User: The target is ribonuclease VapC from unclassified Candidatus Omnitrophota.

Target sequence: MTFLDTNVILRYFVWDDPVKGERARRLFARIHAGRERVMTSVLVVAEVVWVAESQYGYPKVKLIELLQRFLNTPNLEIDRKDLLLAAVNLFELQPIDFIDAYHAVLMQTLGIQQIYSYDTDFDHVAGLRRIEP

Starting nanobody, numbered sequentially along its chain: QVQLVESGGGLVQAGGSLRLSCAASGSITSNDPFGWYRQAPGKQRELVAAINSIDKTFYADSVKGRFTLSRDNAKNTVYLQMNSLKPEDTAVYYCNVDFSIDYWGQGTQVTVSS

A model of the two together, with the target as the first chain:
Amino acid sequence: MTFLDTNVILRYFVWDDPVKGERARRLFARIHAGRERVMTSVLVVAEVVWVAESQYGYPKVKLIELLQRFLNTPNLEIDRKDLLLAAVNLFELQPIDFIDAYHAVLMQTLGIQQIYSYDTDFDHVAGLRRIEP
Amino acid sequence: QVQLVESGGGLVQAGGSLRLSCAASGSITSNDPFGWYRQAPGKQRELVAAINSIDKTFYADSVKGRFTLSRDNAKNTVYLQMNSLKPEDTAVYYCNVDFSIDYWGQGTQVTVSS
Repeated sequence: MTFLDTNVILRYFVWDDPVKGERARRLFARIHAGRERVMTSVLVVAEVVWVAESQYGYPKVKLIELLQRFLNTPNLEIDRKDLLLAAVNLFELQPIDFIDAYHAVLMQTLGIQQIYSYDTDFDHVAGLRRIEP
Repeated sequence: QVQLVESGGGLVQAGGSLRLSCAASGSITSNDPFGWYRQAPGKQRELVAAINSIDKTFYADSVKGRFTLSRDNAKNTVYLQMNSLKPEDTAVYYCNVDFSIDYWGQGTQVTVSS
């Protein structure tokens, strides 16, 4: 079992460095073939999305494509991948960012309906009540 | 499933030009990344040129300034214009969609005679 870090994922999907990108593609080929099993964390997924958006200018449709391809990679273990997949669906349907969508899904799973936040984007999420401190 | 058809290879003298085409069909979206690879006899397949999903292009150092990659998204086709060809460019050229692990075309032979 090997941990998959943010920068390797970005080299594969963004492909801004052809040497590292090709090496990452070969790694993903071994993962798909079942020759390697990898895991990563929700924090890595969040970082990948943030970097793709902020540094590489990915529009929402491209972020969704990246997430769907990555999260459906075989032999990839992520704790609470179910929440990440649900967050992709909410991200597609609502005018909120992916991290906010993840937290909305987490709150729904835990039965939490109130959030302390200055971010008015949460006012658009059905079933959530935003309050300020 | 995606199907890839490379074409445009052939025999050409050193200094000549060729234009390769890669037509993709099947379940593929516009602006998907494309890459051209080549494999000479007895060597590993190497990247030649690529375009990523944000339309940024990359070239191997050995082909910079001689090869130009372009894309026609309406036709799902990528082109590789190869100018100032050298005998070292002799290889089977393959296209690849989405930097895919499994979707390789049959390739097109380019032979550059001295």

Every structure and binding outcome here is a computed prediction, not a measurement.

The binder's N52, in CDR2, rests against target W15. What does N52I do?

Model: Predicted binding is reduced, so the starting nanobody remains the reference. The mutant has no reliable placement, which suggests that asparagine's polarity or shape matters here.

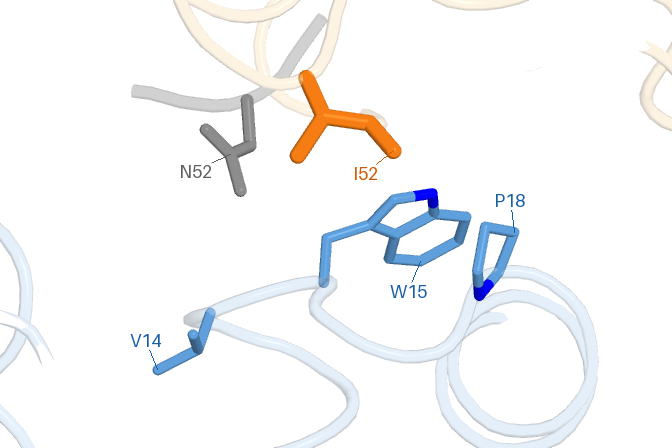
N52I near target V14, W15 and P18, with the old side chain gray, the new one orange and target residues blue. The close-ups each come from a single predicted structure, whose polar contacts are dashed; the discussion ignores those that don't recur across predictions.

User: What about N31T+P33I+S53A? In CDR1, N31 grazes target K62 and P33 has no stable partner; in CDR2, S53 hydrogen-bonds to target Y58.

Model: This mutant is predicted to bind more tightly and becomes the reference. I33 meets target W15, while A53 nestles against target V14, bonds with it backbone to backbone, and makes a backbone hydrogen bond to target K62. A closer nonpolar fit probably helps, though no edit is isolated.

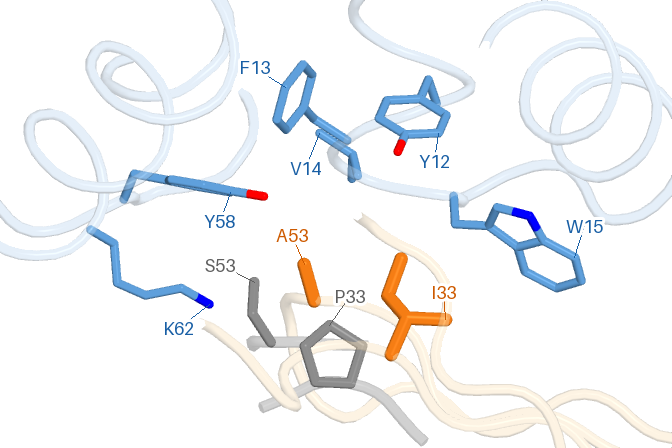
S53A and P33I with target V14, W15, Y58 and K62.

User: And I54G+N96W? I54 leans on target Y56, and CDR3's N96 brushes target R25.

Model: Predicted binding is reduced. W96 reaches target W15 and R25, but G54 holds nothing and binder A53 loses target V14. The loosened CDR2 may outweigh the gain.

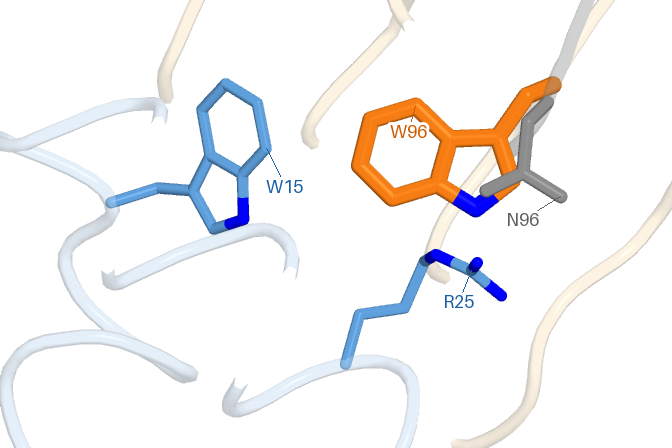
N96W with target W15 and R25.

User: Consider S30D+A53L+D98I+D102F. S30 hydrogen-bonds to target E65, and A53 holds target V14 and K62. In CDR3, D98 skims target Y12 and R25, and D102 salt-bridges that arginine.

Model: It is predicted to bind more weakly. I98 gains target W15, F102 meets target A29 and H32, and L53 trades target V14 for Y58. The added nonpolar contact may not repay the lost salt bridge and hydrogen bonds.

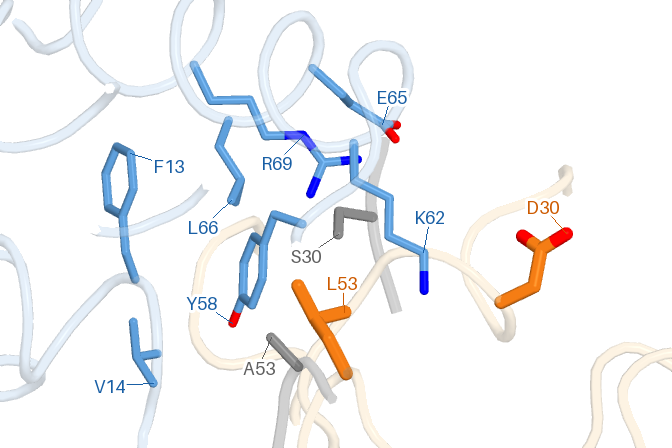
A53L and S30D with target V14, Y58, K62 and E65.

User: How about S30L+F58S+N96S+S100D? S30 bonds to target E65, CDR2's F58 covers target W15, D16 and P18, N96 grazes target R25, and S100's backbone bonds to target H32.

Model: Predicted binding is reduced. S58 keeps target P18 and bonds to target W15's backbone, but L30, S96 and D100 lack partners, and binder N52 leaves W15. These losses plausibly add up.

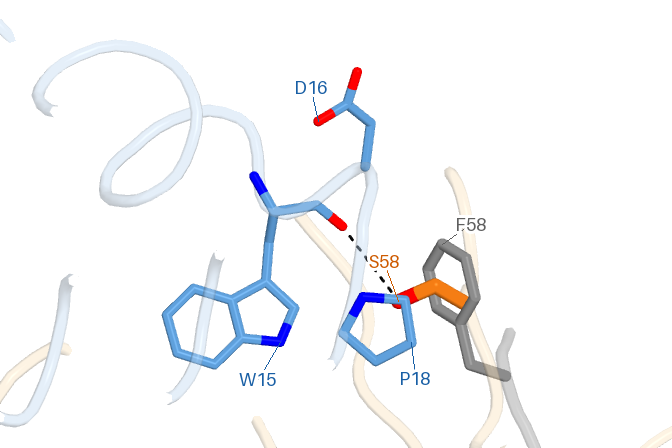
F58S with target W15, D16 and P18.

User: What does S30T alone do, given the serine's bond to target E65?

Model: Predicted binding is essentially unchanged, and the reference stays. T30 drops that bond and only grazes target K62, which binder T31 now contacts. The bond appears dispensable.

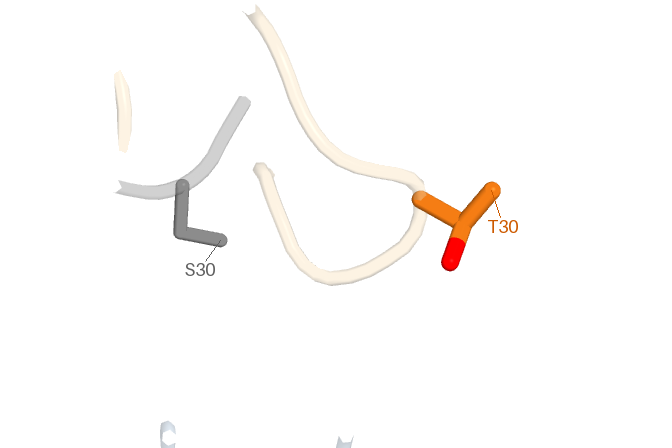
S30T, with the old binder overlaid on the new pose and no target residue close enough to draw.

User: And D98S alone, where the aspartate lightly touches target Y12 and R25?

Model: The mutant is predicted to bind more weakly. S98 lies against target R25 and binder T31 gains contacts, but binder N52 loses target W15. That loss, or removing a negative charge near arginine, may be responsible.

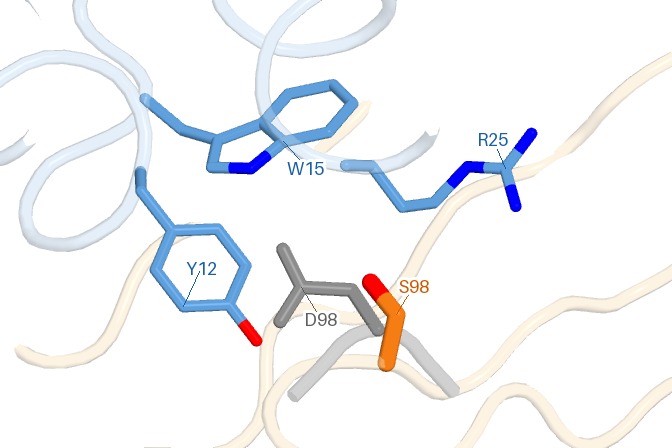
D98S with target Y12, W15 and R25.

User: Take D32K+I54Y+F58L. D32 sits near the like-charged target E65, I54 touches target Y56, and F58 covers target W15, D16 and P18.

Model: Predicted binding is greatly reduced. No dependable pose emerges, so contacts cannot explain why.

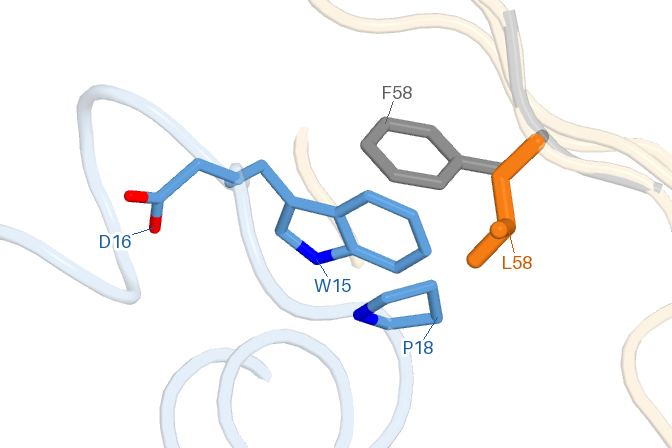
F58L overlaid on the earlier design's pose, with target W15, D16 and P18.

User: What of S30W+D32N+D98V+F99E? S30 bonds to target E65 with D32 nearby, D98 skims target Y12 and R25, and F99's backbone bonds to that tyrosine.

Model: Predicted binding is about unchanged, so the reference holds. W30 meets target K62, V98 lies against target Y12, W15 and R25, and E99 salt-bridges target R69; N32 has no partner. The gains may just offset the lost hydrogen bonds.

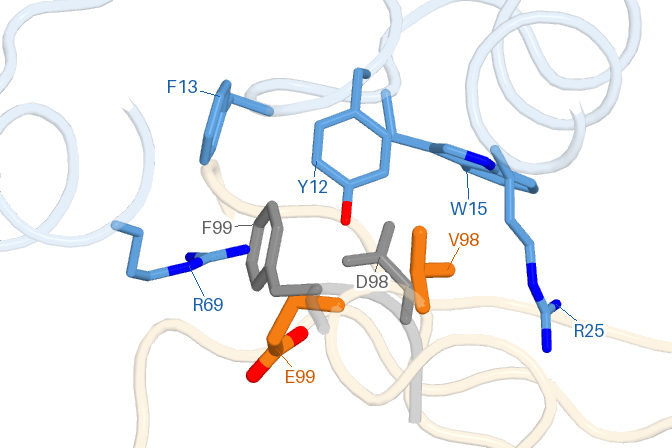
F99E and D98V with target Y12, W15, R25 and R69.

User: And I33S+N52F+I101A? I33 and N52 both touch target W15, N52 also bonds to its backbone, and I101 rests on target H32.

Model: It is predicted to bind far more weakly, with no trustworthy placement. Disturbing both neighbors of target W15 is a possible cause.

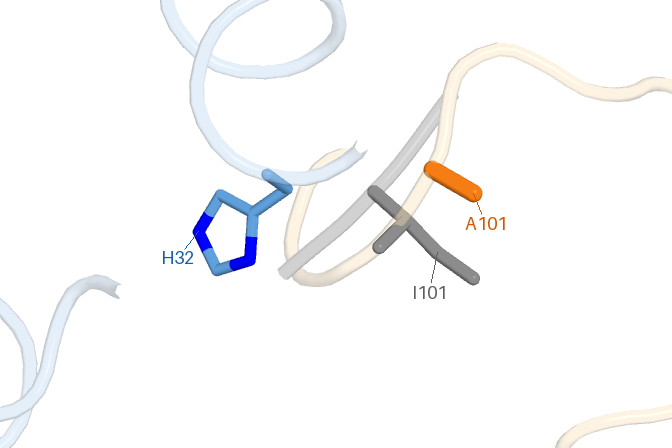
I101A with target H32.

User: What about just I33S+N52V, at those same neighbors of target W15?

Model: Predicted binding is reduced. V52 still touches target W15 without the hydrogen bond, S33 disengages, and the pose shifts, taking binder A53 off target V14. As with N52I, a nonpolar side chain seems a poor substitute for the amide.

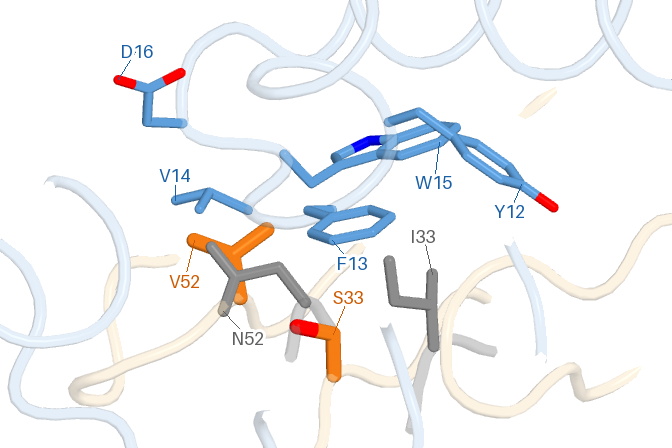
N52V and I33S with target Y12, F13, V14, W15 and D16.

User: How does D32N+S100I fare? D32 is near target E65, and S100's backbone bonds to target H32.

Model: Predicted binding is improved, making this the reference. N32 hydrogen-bonds to target R69. I100 settles among target F28, H32, R69 and T73, its backbone bonding to target Y12. Relieved repulsion and buried nonpolar surface probably outweigh the hydrogen bonds that CDR2 loses.

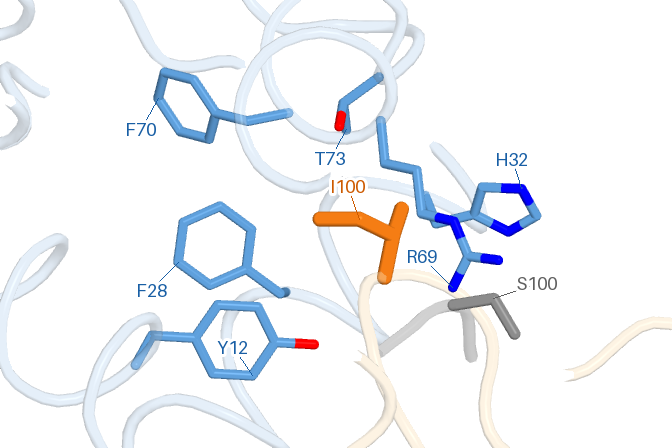
S100I with target Y12, F28, H32, R69 and T73.

User: Consider T31I+I54L+I100D. T31 now touches target K62, E65 and L66, hydrogen-bonding to the glutamate; I54 meets target Y58; I100 sits by target F28 and H32.

Model: Predicted binding is sharply reduced. L54 keeps its contact, but the pose shifts, I31 merely grazes target R69, and D100 holds nothing. Losing threonine's hydroxyl and bringing charge to a partly nonpolar patch could both hurt.

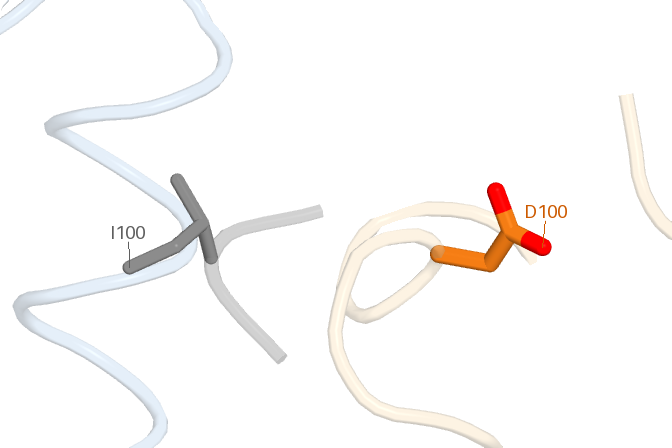
I100D, with the old binder overlaid on the new pose and no target residue within drawing range.

User: And I33V+F58W+N96D+I100R? I33 touches target W15, F58 covers target W15, D16 and P18, N96 brushes target R25, and I100 occupies that same patch.

Model: This mutant is predicted to bind much more weakly. In a different pose, V33 and W58 still reach target W15, D96 is unpartnered, and R100 lies near target R69. Repulsion between the arginines may contribute.

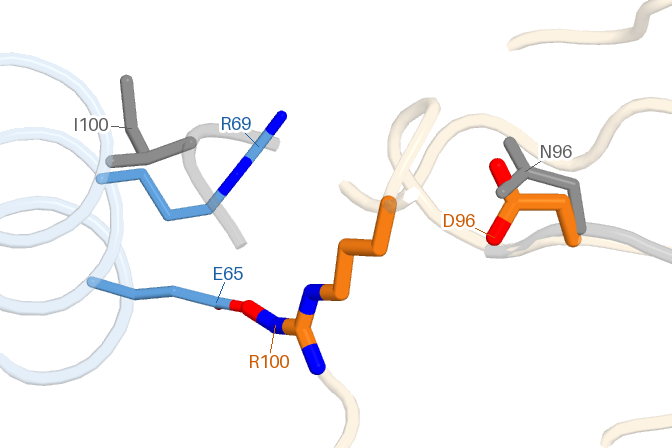
I100R and N96D with target E65 and R69, the old binder overlaid on the new pose.

User: What does F58T alone do, replacing the ring over target W15, D16 and P18?

Model: Predicted binding is improved, and the mutant becomes the reference. T58 keeps only target P18, so contacts do not explain the gain. Perhaps threonine eases crowding.

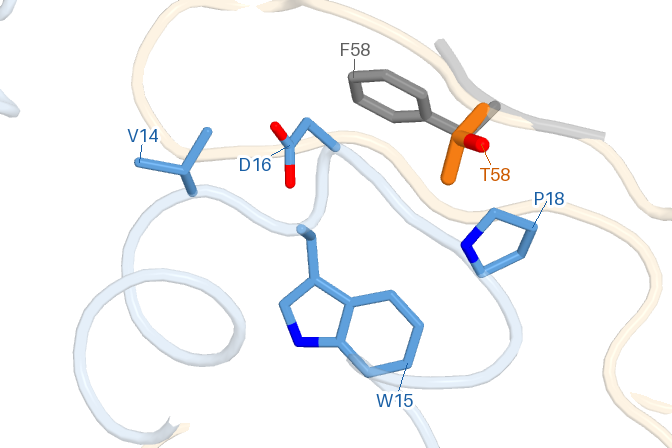
F58T with target V14, W15, D16 and P18.

User: How about A53I+I100L? A53's backbone bonds to target K62; I100 touches target F28, H32 and T73, and its backbone bonds to target Y12.

Model: Predicted binding is greatly reduced, and the pose is uncertain. Bulk at binder position 53 may be the problem, consistent with the A53L mutant, but I100L could also contribute.

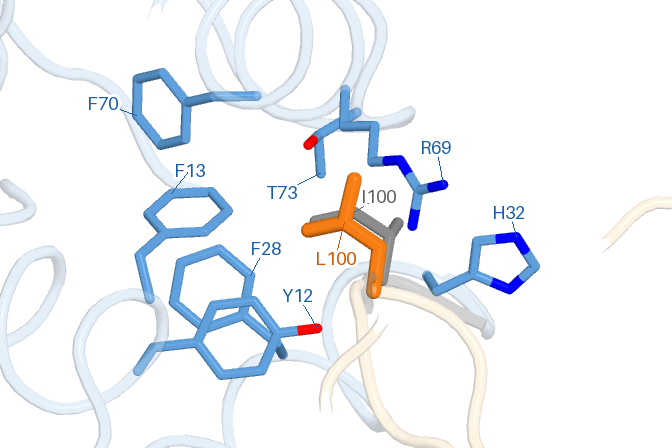
I100L with target Y12, F28, H32 and T73.

User: And K56R+T57P+D98S+I101G? CDR2's K56 and T57 lack stable partners. D98 touches target Y12 and R25, hydrogen-bonding to the tyrosine, and I101 rests on target H32.

Model: It is predicted to bind more tightly and becomes the reference. R56 bonds to target Y56's backbone, P57 stays unengaged, S98 keeps target R25, and G101 grazes target H32. Binder N52 and T58 gain target V14 and W15, respectively, while I100 trades target F28, H32 and T73 for a backbone bond to target R69. Since D98S alone reduces predicted binding in an earlier reference, the gain probably depends on the other edits or the changed context.

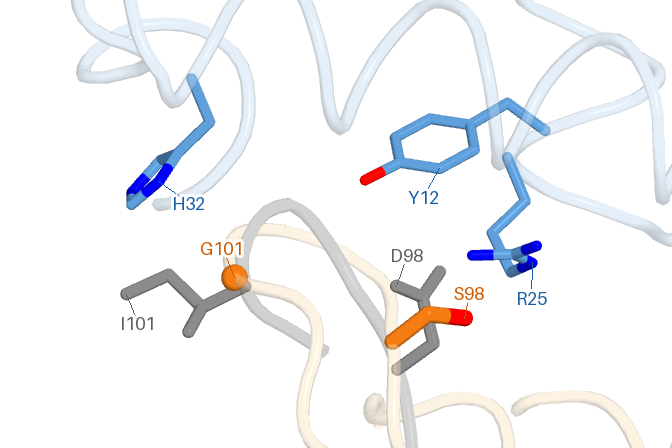
D98S and I101G with target Y12, R25 and H32.

User: Which design is best overall, and what does this target want?

Model: The current reference, which is predicted to bind far more tightly than the start. It carries N31T+D32N+P33I+S53A+K56R+T57P+F58T+D98S+S100I+I101G.

Final sequence: QVQLVESGGGLVQAGGSLRLSCAASGSITSTNIFGWYRQAPGKQRELVAAINAIDRPTYADSVKGRFTLSRDNAKNTVYLQMNSLKPEDTAVYYCNVSFIGDYWGQGTQVTVSS

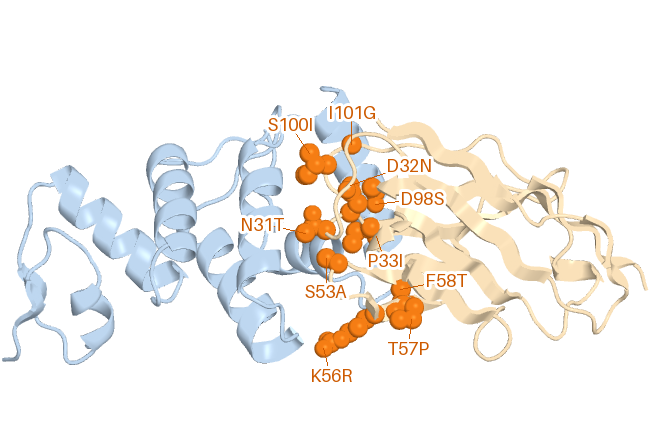
The final complex, with the target pale blue, the binder pale orange and side chains that differ from the start as orange spheres.

The predictions favor surrounding target W15 with modest, largely nonpolar side chains: binder I33, L47, A50 and T58. Only F58T improves predicted binding as an isolated edit; the other gains come in groups. Nearby, the favored binder keeps polar N52, bonding to target V14's backbone and target Y58, and a small A53.

Charged target residues suit polar partners. Binder T29, S30 and T31 hydrogen-bond across target K62, E65 and R69, framework Y37 bonds to target E22 and R25, and D102 salt-bridges that arginine. In CDR3, aromatic F99 lies against target Y12, F13, L66 and R69, beside I100 and its backbone bonds, although one mutant tolerates F99E.

Judging mostly from combined edits, the predictions favor avoiding nonpolar replacements at binder position 52, serine at 33, bulk at 53 and either charge at 100.